# Designing a minibinder for a DUF2325 protein

The target is a bacterial DUF2325 domain-containing protein.

Target sequence: MSVVIIGGNDRMSTRYKEICKSFDVKAKVFIKYATDLDKKIGSPDFAVVFTDTVSHKMLNSLNARAEKLNFPVELCHSSSVSALKKVLCKYCGGNCEKCRLAQ

Starting binder sequence: GPSSNRFATADVEFKGQKFFVALMVVGNDAFVLVFNEDGSVIYFIENGKVIHSDKDYLKKHGLTEKDIKEIIKEAEKDPKFARIAKEYLN

Predicted complex (target, then binder):
């Protein structure tokens, strides 16, 4: 299972990847816009947008990709560890033991 | 078509200032984001509820909450935005 994370705190990029790995989810993290972002997003199983720090260019690139490939996009106002875990738990089937143990 | 994601964007000029407005529908949830001309989020609505408003930005730039609603209304003039908004933002 793979996720693309758009936005968030730039000091947290490695932490986001570690959290995703603990849920057996491979993550790509894009804190800021990058050239050819739509191509770099690839074909994830889902995406997470941290809306407190996302830019219009990043969101536009993600939306174009998601519309073409029809993968779901989760929007979170908070870029916290707790917010990310809630989304990951949703995609782990809602009964994820890792979600309960990580609290 | 039968997609779980619906997205539209529109550029809006209001009071001599440029904004970008995004409408995103994921399942039964609808999200509206308003970006300033620098591309930063100044307003975020989830299912009609205001989740974030950059009040310092609005005050500094002579904008009110009512102005944001007018900006979103102007975005609805974009054909794709209008079509999705009629389905999800009544």
């Amino acid at each position: 299972m793979s996720v693309v994370i758009i936005g968030g705190n730039d000091r947290m990029s490695t932490r986001y990847k570690e959290i995703c790995k603990s849920f057996d989810v491979k993550a790509k993290v894009f804190i800021k816009y990058a050239t050819d972002l739509d191509k770099k997003i690839g074909s994830p199983d889902f995406a997470v947008v941290f809306t407190d720090t996302v830019s219009h260019k990043m969101l536009n690139s993600l939306n174009a990709r998601a519309e073409k490939l029809n993968f779901p996009v989760e929007l979170c106002h908070s870029s916290s560890v707790s917010a990310l875990k809630k989304v990951l738990c949703k995609y782990c089937g809602g009964n994820c033991e890792k979600c309960r143990l990580a609290q | 078509g039968p997609s779980s994601n619906r997205f539209a964007t529109a550029d809006v000029e209001f009071k001599g200032q440029k904004f970008f407005v995004a409408l995103m529908v994921v399942g039964n949830d609808a999200f509206v984001l308003v970006f300033n001309e620098d591309g930063s989020v100044i307003y975020f609505i989830e299912n009609g509820k205001v989740i974030h408003s950059d009040k310092d930005y609005l005050k500094k730039h002579g904008l009110t909450e009512k102005d944001i609603k007018e900006i979103i209304k102007e975005a609805e003039k974009d054909p794709k935005f209008a079509r999705i908004a009629k389905e999800y933002l009544n």

All structures and binding effects here are computed estimates that await experimental testing.

## The binder's sheet and N-terminal loop

Problem 1. Does mutating binder phenylalanine 31 to isoleucine, valine 41 to leucine and isoleucine 51 to leucine leave binding intact?

Solution. No, predicted binding falls far below that of the starting design, which remains the reference for comparison. Originally, binder Phe31 rests on target Leu75, Ile51 meets target His77, and Val41 grazes target Thr51 and Val54. The mutant cannot be placed reliably on the target. All three replacements are hydrophobic, so shape may matter, but no single mutation can be blamed.

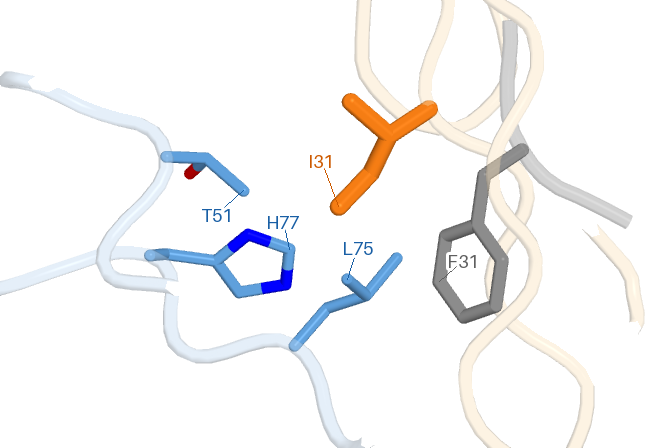
Phenylalanine 31 to isoleucine, with the old side chain gray, the new one orange, and target Thr51, Leu75 and His77 blue. These views use one predicted model apiece and draw its polar contacts as dashes; some don't hold up in repeat predictions, and the text doesn't count them.

Problem 2. Changing binder asparagine 5 to glutamate would impair recognition of the target. True?

Solution. Not true; predicted recognition stays steady. Binder Asn5 hydrogen-bonds to the backbone of target Phe71, whereas Glu5 finds no lasting partner. Binder Phe7 gains contact with target Asn60. The loop's bond appears dispensable here, and the reference is unchanged.

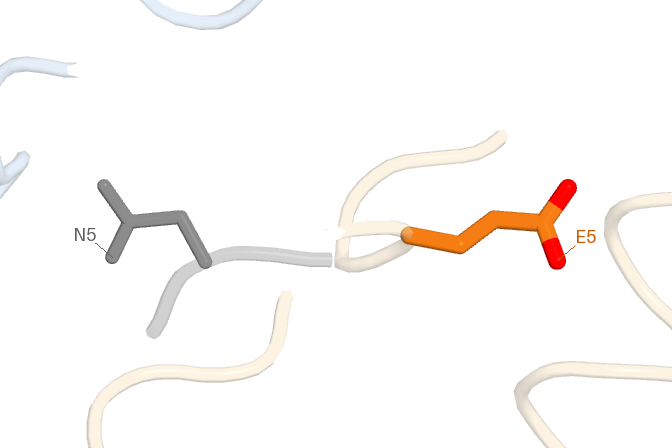
Asparagine 5 to glutamate, with the old binder laid onto the new pose and no target residue near enough to draw.

Problem 3. Is binding gained or reduced on changing binder phenylalanine 31 to tyrosine and phenylalanine 35 to valine?

Solution. Greatly reduced, in the prediction. The reference's Phe31 touches target Leu75, and its Phe35 covers target Ser55, His56 and Leu59; the mutant yields no trustworthy complex. Valine may be too small for that patch, or tyrosine's hydroxyl may suit a leucine neighbour poorly. Neither mutation is kept.

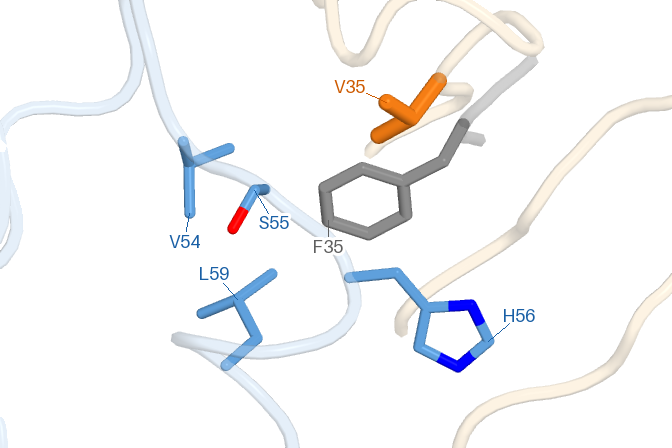
Phenylalanine 35 to valine, beside target Val54, Ser55, His56 and Leu59.

Problem 4. Does mutating binder phenylalanine 20 to asparagine and phenylalanine 44 to histidine make association with the target less stable?

Solution. Yes, the modelled association becomes less stable, so the reference stands. Binder Asn20 still touches target His56, and binder His44 still meets target Thr51 and His77, even adding a hydrogen bond to Thr51. That bond may not repay the loss of two nonpolar rings.

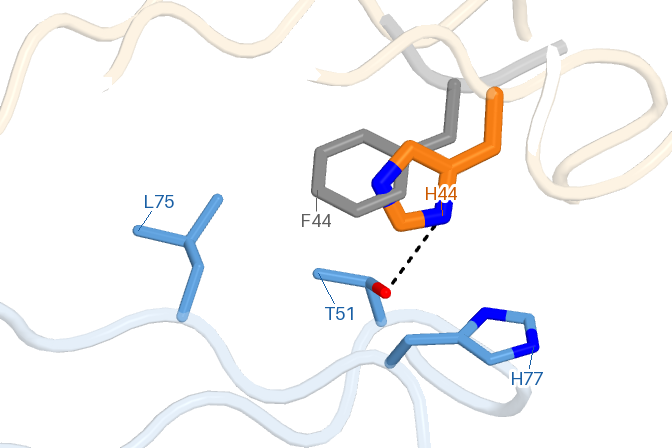
Phenylalanine 44 to histidine, with target Thr51, Leu75 and His77.

Problem 5. Does binding survive changing binder asparagine 5 to arginine, methionine 24 to glutamine and phenylalanine 35 to threonine?

Solution. No, predicted binding is severely impaired, and the mutant is set aside. In the reference, Asn5 bonds to the target backbone, Met24 lies among target Leu59, Asn63, Val73 and Leu75, and Phe35 also reaches target Leu59. No dependable arrangement emerges for the mutant. Polar replacements on this largely hydrophobic surface are a plausible cause.

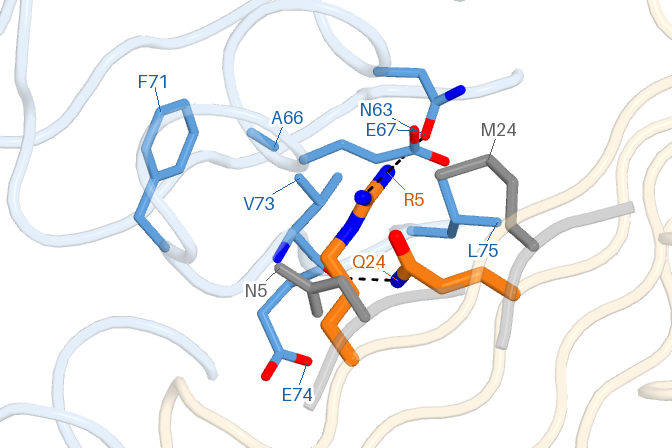
Methionine 24 to glutamine and asparagine 5 to arginine, near target Asn63, Phe71, Val73 and Leu75.

## The target's Val73 strand and His77

Problem 6. Mutating binder threonine 9 to serine and valine 26 to threonine would impair recognition. True?

Solution. Not true; recognition is predicted to improve, and this mutant becomes the reference. Binder Thr26 keeps valine's contact with target Val73 and adds a hydrogen bond to its backbone. Binder position 9 only brushes target Asn60 either way. A hydroxyl on a valine-shaped side chain is the likelier source of the gain, though the mutations are not tested separately.

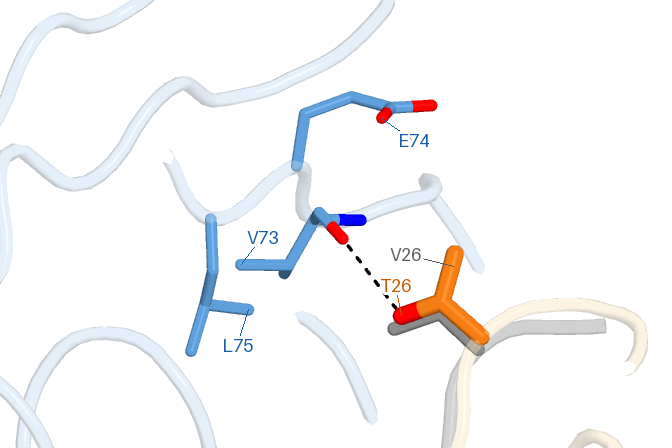
Valine 26 to threonine, alongside target Val73, Glu74 and Leu75.

Problem 7. Is binding gained or reduced with binder histidine 52 to tyrosine?

Solution. Neither; computed binding is about the same, and the reference keeps His52. Both rings lie against target His77, so they seem to do a similar job.

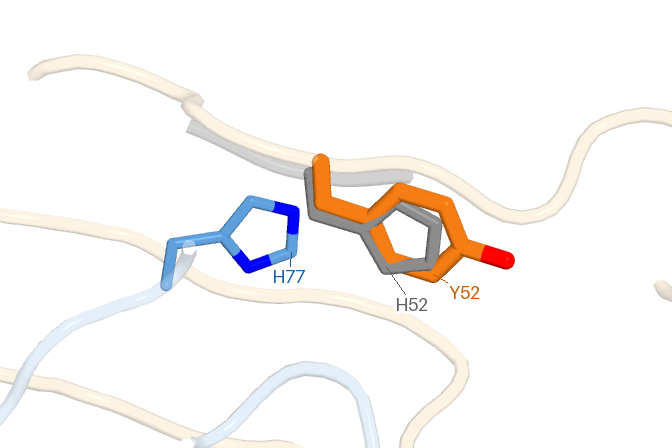
Histidine 52 to tyrosine, next to target His77.

## Around target His56

Problem 8. Does changing binder glycine 39 to serine make the association less stable?

Solution. No, the modelled association becomes more stable, and Ser39 enters the reference. Binder Gly39's backbone hydrogen bond with target His56 gives way to serine's contact with target Ser55. Elsewhere, binder Asn5 gains hydrogen bonds to target Ala66 and Asn70, and binder Leu33 reaches target Leu75. The benefit may come from a small resettling across the interface.

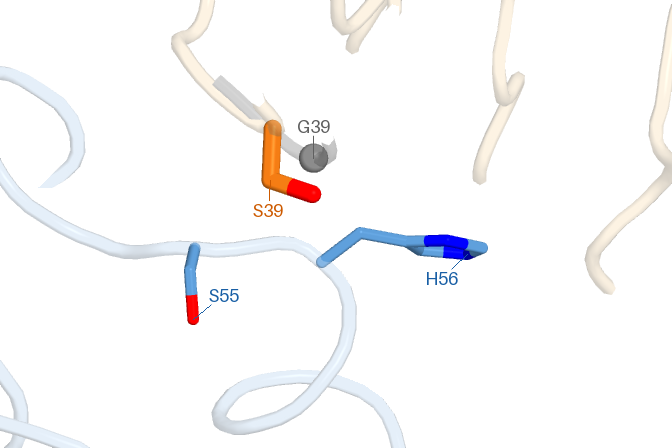
Glycine 39 to serine, beside target Ser55 and His56.

Problem 9. Does mutating binder alanine 22 to lysine, serine 39 to glycine and histidine 52 to tyrosine leave binding intact?

Solution. Yes, and predicted binding improves, so all three mutations pass into the reference. Binder Ala22 hardly reaches target Leu59, while Lys22 lies along target His56 and Leu59 and hydrogen-bonds to Asn60. Binder Gly39 recovers its backbone bond, and Tyr52 touches target His77 without the hydrogen bond that histidine makes in the preceding reference. Lysine's long stem and polar tip probably help most, although no mutant isolates them.

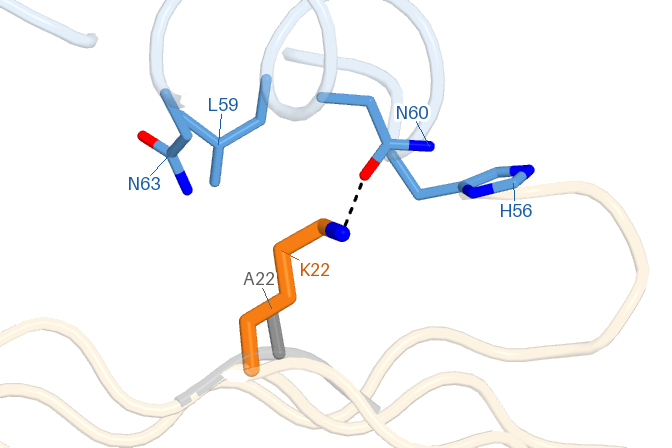
Alanine 22 to lysine, with target His56, Leu59, Asn60 and Asn63.

## The target's helix and neighbouring strand

Problem 10. Changing binder threonine 26 to isoleucine, aspartate 29 to alanine and serine 40 to glutamine would impair recognition. True?

Solution. True, predicted recognition is impaired, and the reference holds. Binder Ile26 touches target Val73 and Leu75 but cannot make threonine's hydrogen bond. Binder Gln40 loses serine's faint contact with target Val54, and binder Asn5 and Phe7 lose contacts around target Ala66. These losses apparently outweigh any relief from removing binder Asp29's negative charge near target Glu74.

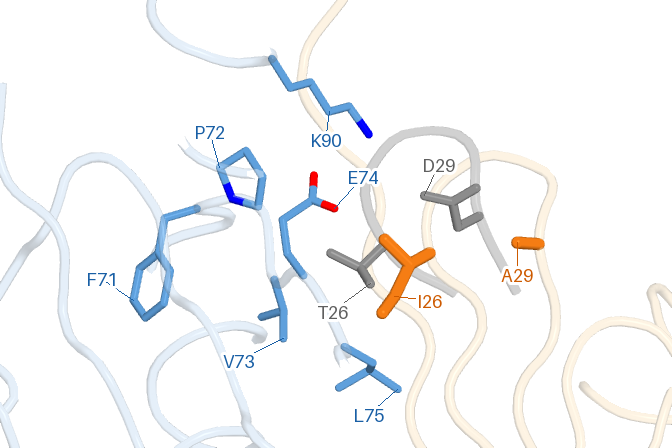
Threonine 26 to isoleucine and aspartate 29 to alanine, near target Val73, Glu74 and Leu75.

Problem 11. Is binding gained or reduced on mutating binder asparagine 5 to threonine, phenylalanine 7 to serine and glycine 39 to leucine?

Solution. Sharply reduced, by prediction, so none is kept. Binder Phe7 spreads over target Asn63, Ala66 and Glu67; Ser7 hydrogen-bonds to Glu67 but rests only against Asn63. Binder Thr5 keeps the bond to target Phe71 while losing those to Ala66 and Asn70, and binder Leu39 preserves the backbone bond with target His56. The missing ring is a reasonable suspect, though the other mutations may contribute.

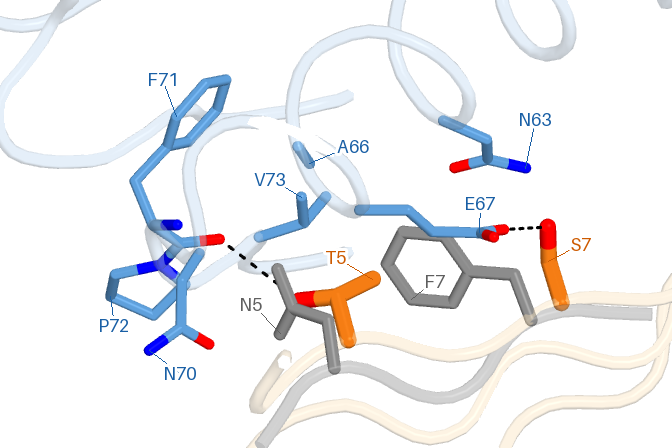
Asparagine 5 to threonine and phenylalanine 7 to serine, with target Asn63, Ala66, Glu67, Asn70 and Phe71.

Problem 12. Does changing binder lysine 22 to asparagine, threonine 26 to methionine and tyrosine 52 to asparagine destabilize the association?

Solution. No, computed stability is about the same, and the reference stays. Binder Asn22 retains the contact with target Leu59 and the bond to Asn60, suggesting that a positive charge is unnecessary. Binder Met26 touches target Val73 without a hydrogen bond, so that bond seems inessential in this combination. Binder Asn52 leaves target His77, but binder Ile51 takes up the contact, perhaps compensating.

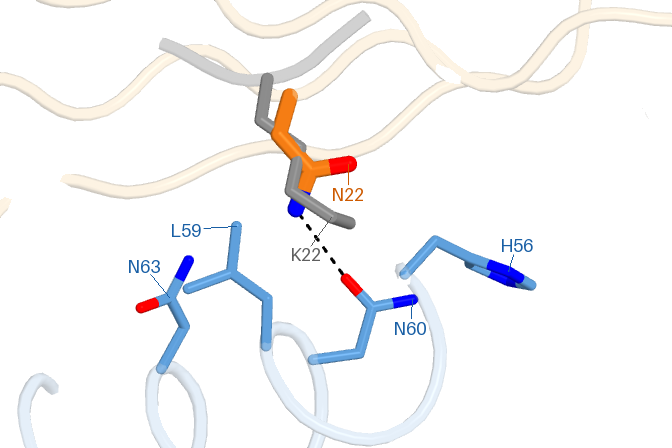
Lysine 22 to asparagine, beside target His56, Leu59, Asn60 and Asn63.

Problem 13. Is binding left intact by mutating binder asparagine 5 to methionine, methionine 24 to phenylalanine and phenylalanine 44 to isoleucine?

Solution. No, binding is expected to suffer greatly, and the mutant is dropped. Binder Met5 trades asparagine's hydrogen bonds for contact with target Val73, which binder Phe24 no longer reaches. Binder Ile44 touches only target Thr51, whereas phenylalanine also spans Leu75, Cys76 and His77. Hydrophobicity without matching shape seems insufficient, though the separate effects are unknown.

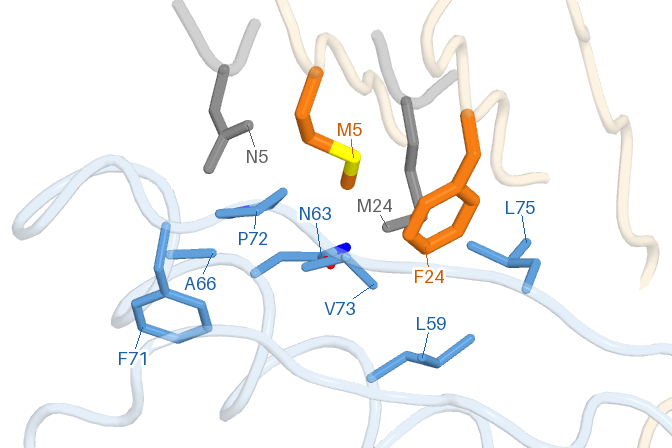
Methionine 24 to phenylalanine and asparagine 5 to methionine, near target Leu59, Asn63, Val73 and Leu75.

Problem 14. Changing binder methionine 24 to serine would impair recognition. True?

Solution. True, modelled recognition weakens, so Met24 stays. Methionine bridges target Leu59 and Asn63 on the helix and Val73 and Leu75 on the strand, while serine reaches only Leu75. A long, flexible, nonpolar side chain appears to fill this space better, even though binder Phe7 picks up target Val73 in the mutant.

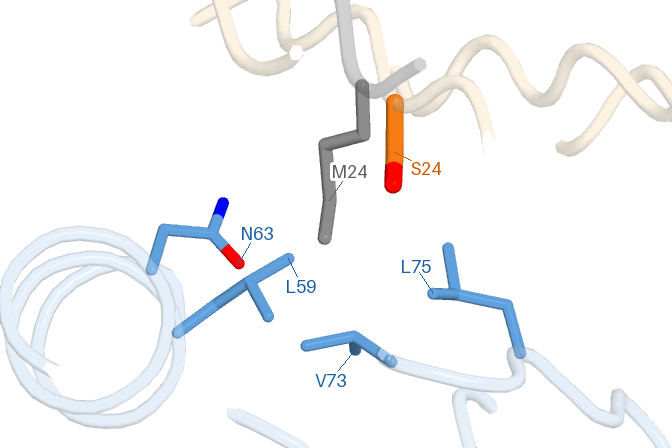
Methionine 24 to serine, among target Leu59, Asn63, Val73 and Leu75.

Problem 15. Is binding gained or reduced with binder phenylalanine 7 to histidine?

Solution. Predicted binding is greatly reduced, and Phe7 is retained. Binder His7 touches target Asn63 and hydrogen-bonds to Glu67, but loses the close fit against Ala66 and Glu67 and the backbone bond to the latter. Binder Met24 also parts from target Val73. This lone mutation suggests that the helix favors a broad nonpolar ring over a smaller polar one.

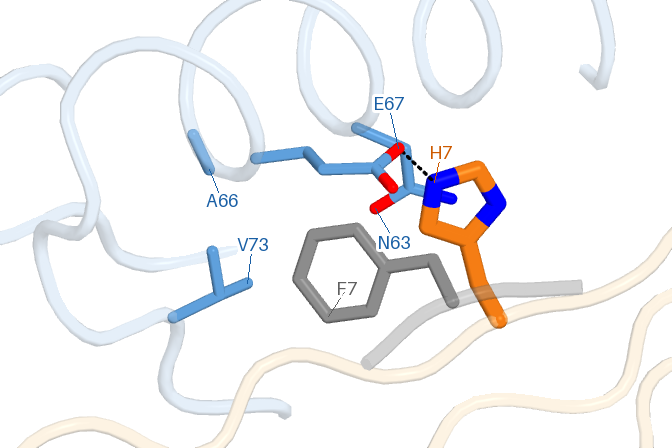
Phenylalanine 7 to histidine, with target Asn63, Ala66, Glu67 and Val73.

Problem 16. Does mutating binder phenylalanine 35 to tyrosine and tyrosine 52 to serine make the association less stable?

Solution. Yes, the computed association is less stable, and neither mutation is kept. Binder Tyr35 preserves the ring's contacts and adds a hydrogen bond to the backbone of target Val54, while binder Ser52 scarcely reaches target His77. Binder Met24 loses target Val73, and binder Val41 loses target Thr51. Since position 52 gives up its ring without evident cost in Problem 12, the added hydroxyl may be shifting the fit, but the contacts do not settle this.

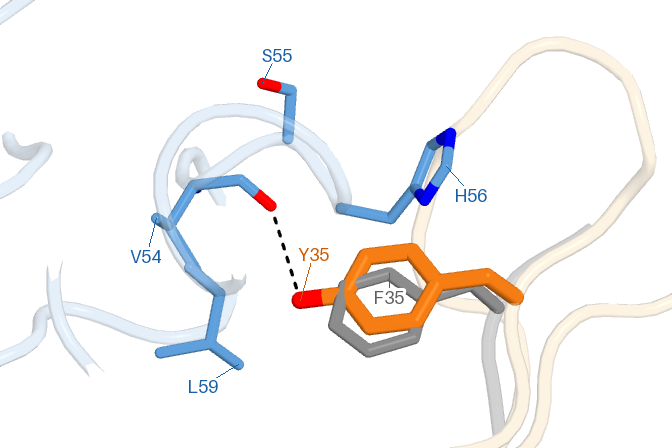
Phenylalanine 35 to tyrosine, beside target Val54, Ser55, His56 and Leu59.

## The whole interface

The best design is the mutant from Problem 9, predicted to bind far better than the start, with a confidently modelled interface. It carries threonine 9 to serine, alanine 22 to lysine, valine 26 to threonine and histidine 52 to tyrosine.

Final binder sequence: GPSSNRFASADVEFKGQKFFVKLMVTGNDAFVLVFNEDGSVIYFIENGKVIYSDKDYLKKHGLTEKDIKEIIKEAEKDPKFARIAKEYLN

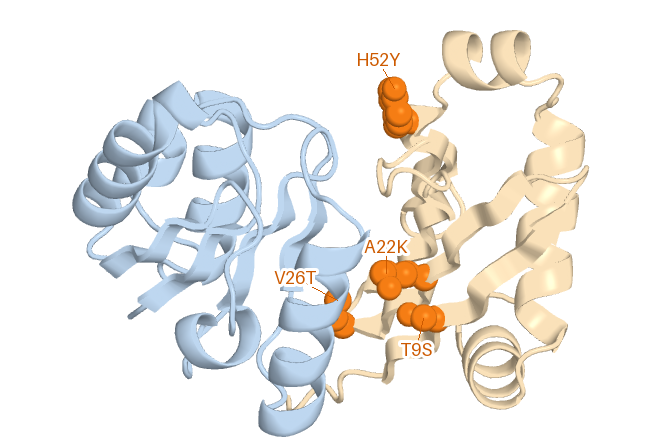
The final complex, with the target pale blue, the binder pale orange and side chains that differ from the start as orange spheres.

The predictions favor a binder sheet with large nonpolar side chains. The clearest evidence supports binder Phe7 against the target helix and binder Met24 between helix and strand. Combined mutations also point to keeping binder Phe20 and Phe35 near target His56, Phe31 on target Leu75, and Phe44 between target Thr51 and His77.

Around this core, the predictions favor polar groups that add bonds while preserving fit: lysine or asparagine at binder position 22 for target Asn60, and threonine at binder position 26 for the backbone of target Val73, though methionine is tolerated there in one combination. Glycine and serine both suit binder position 39, and position 52 appears permissive. The predictions disfavor shrinking the core side chains or making them polar, even when a new hydrogen bond results.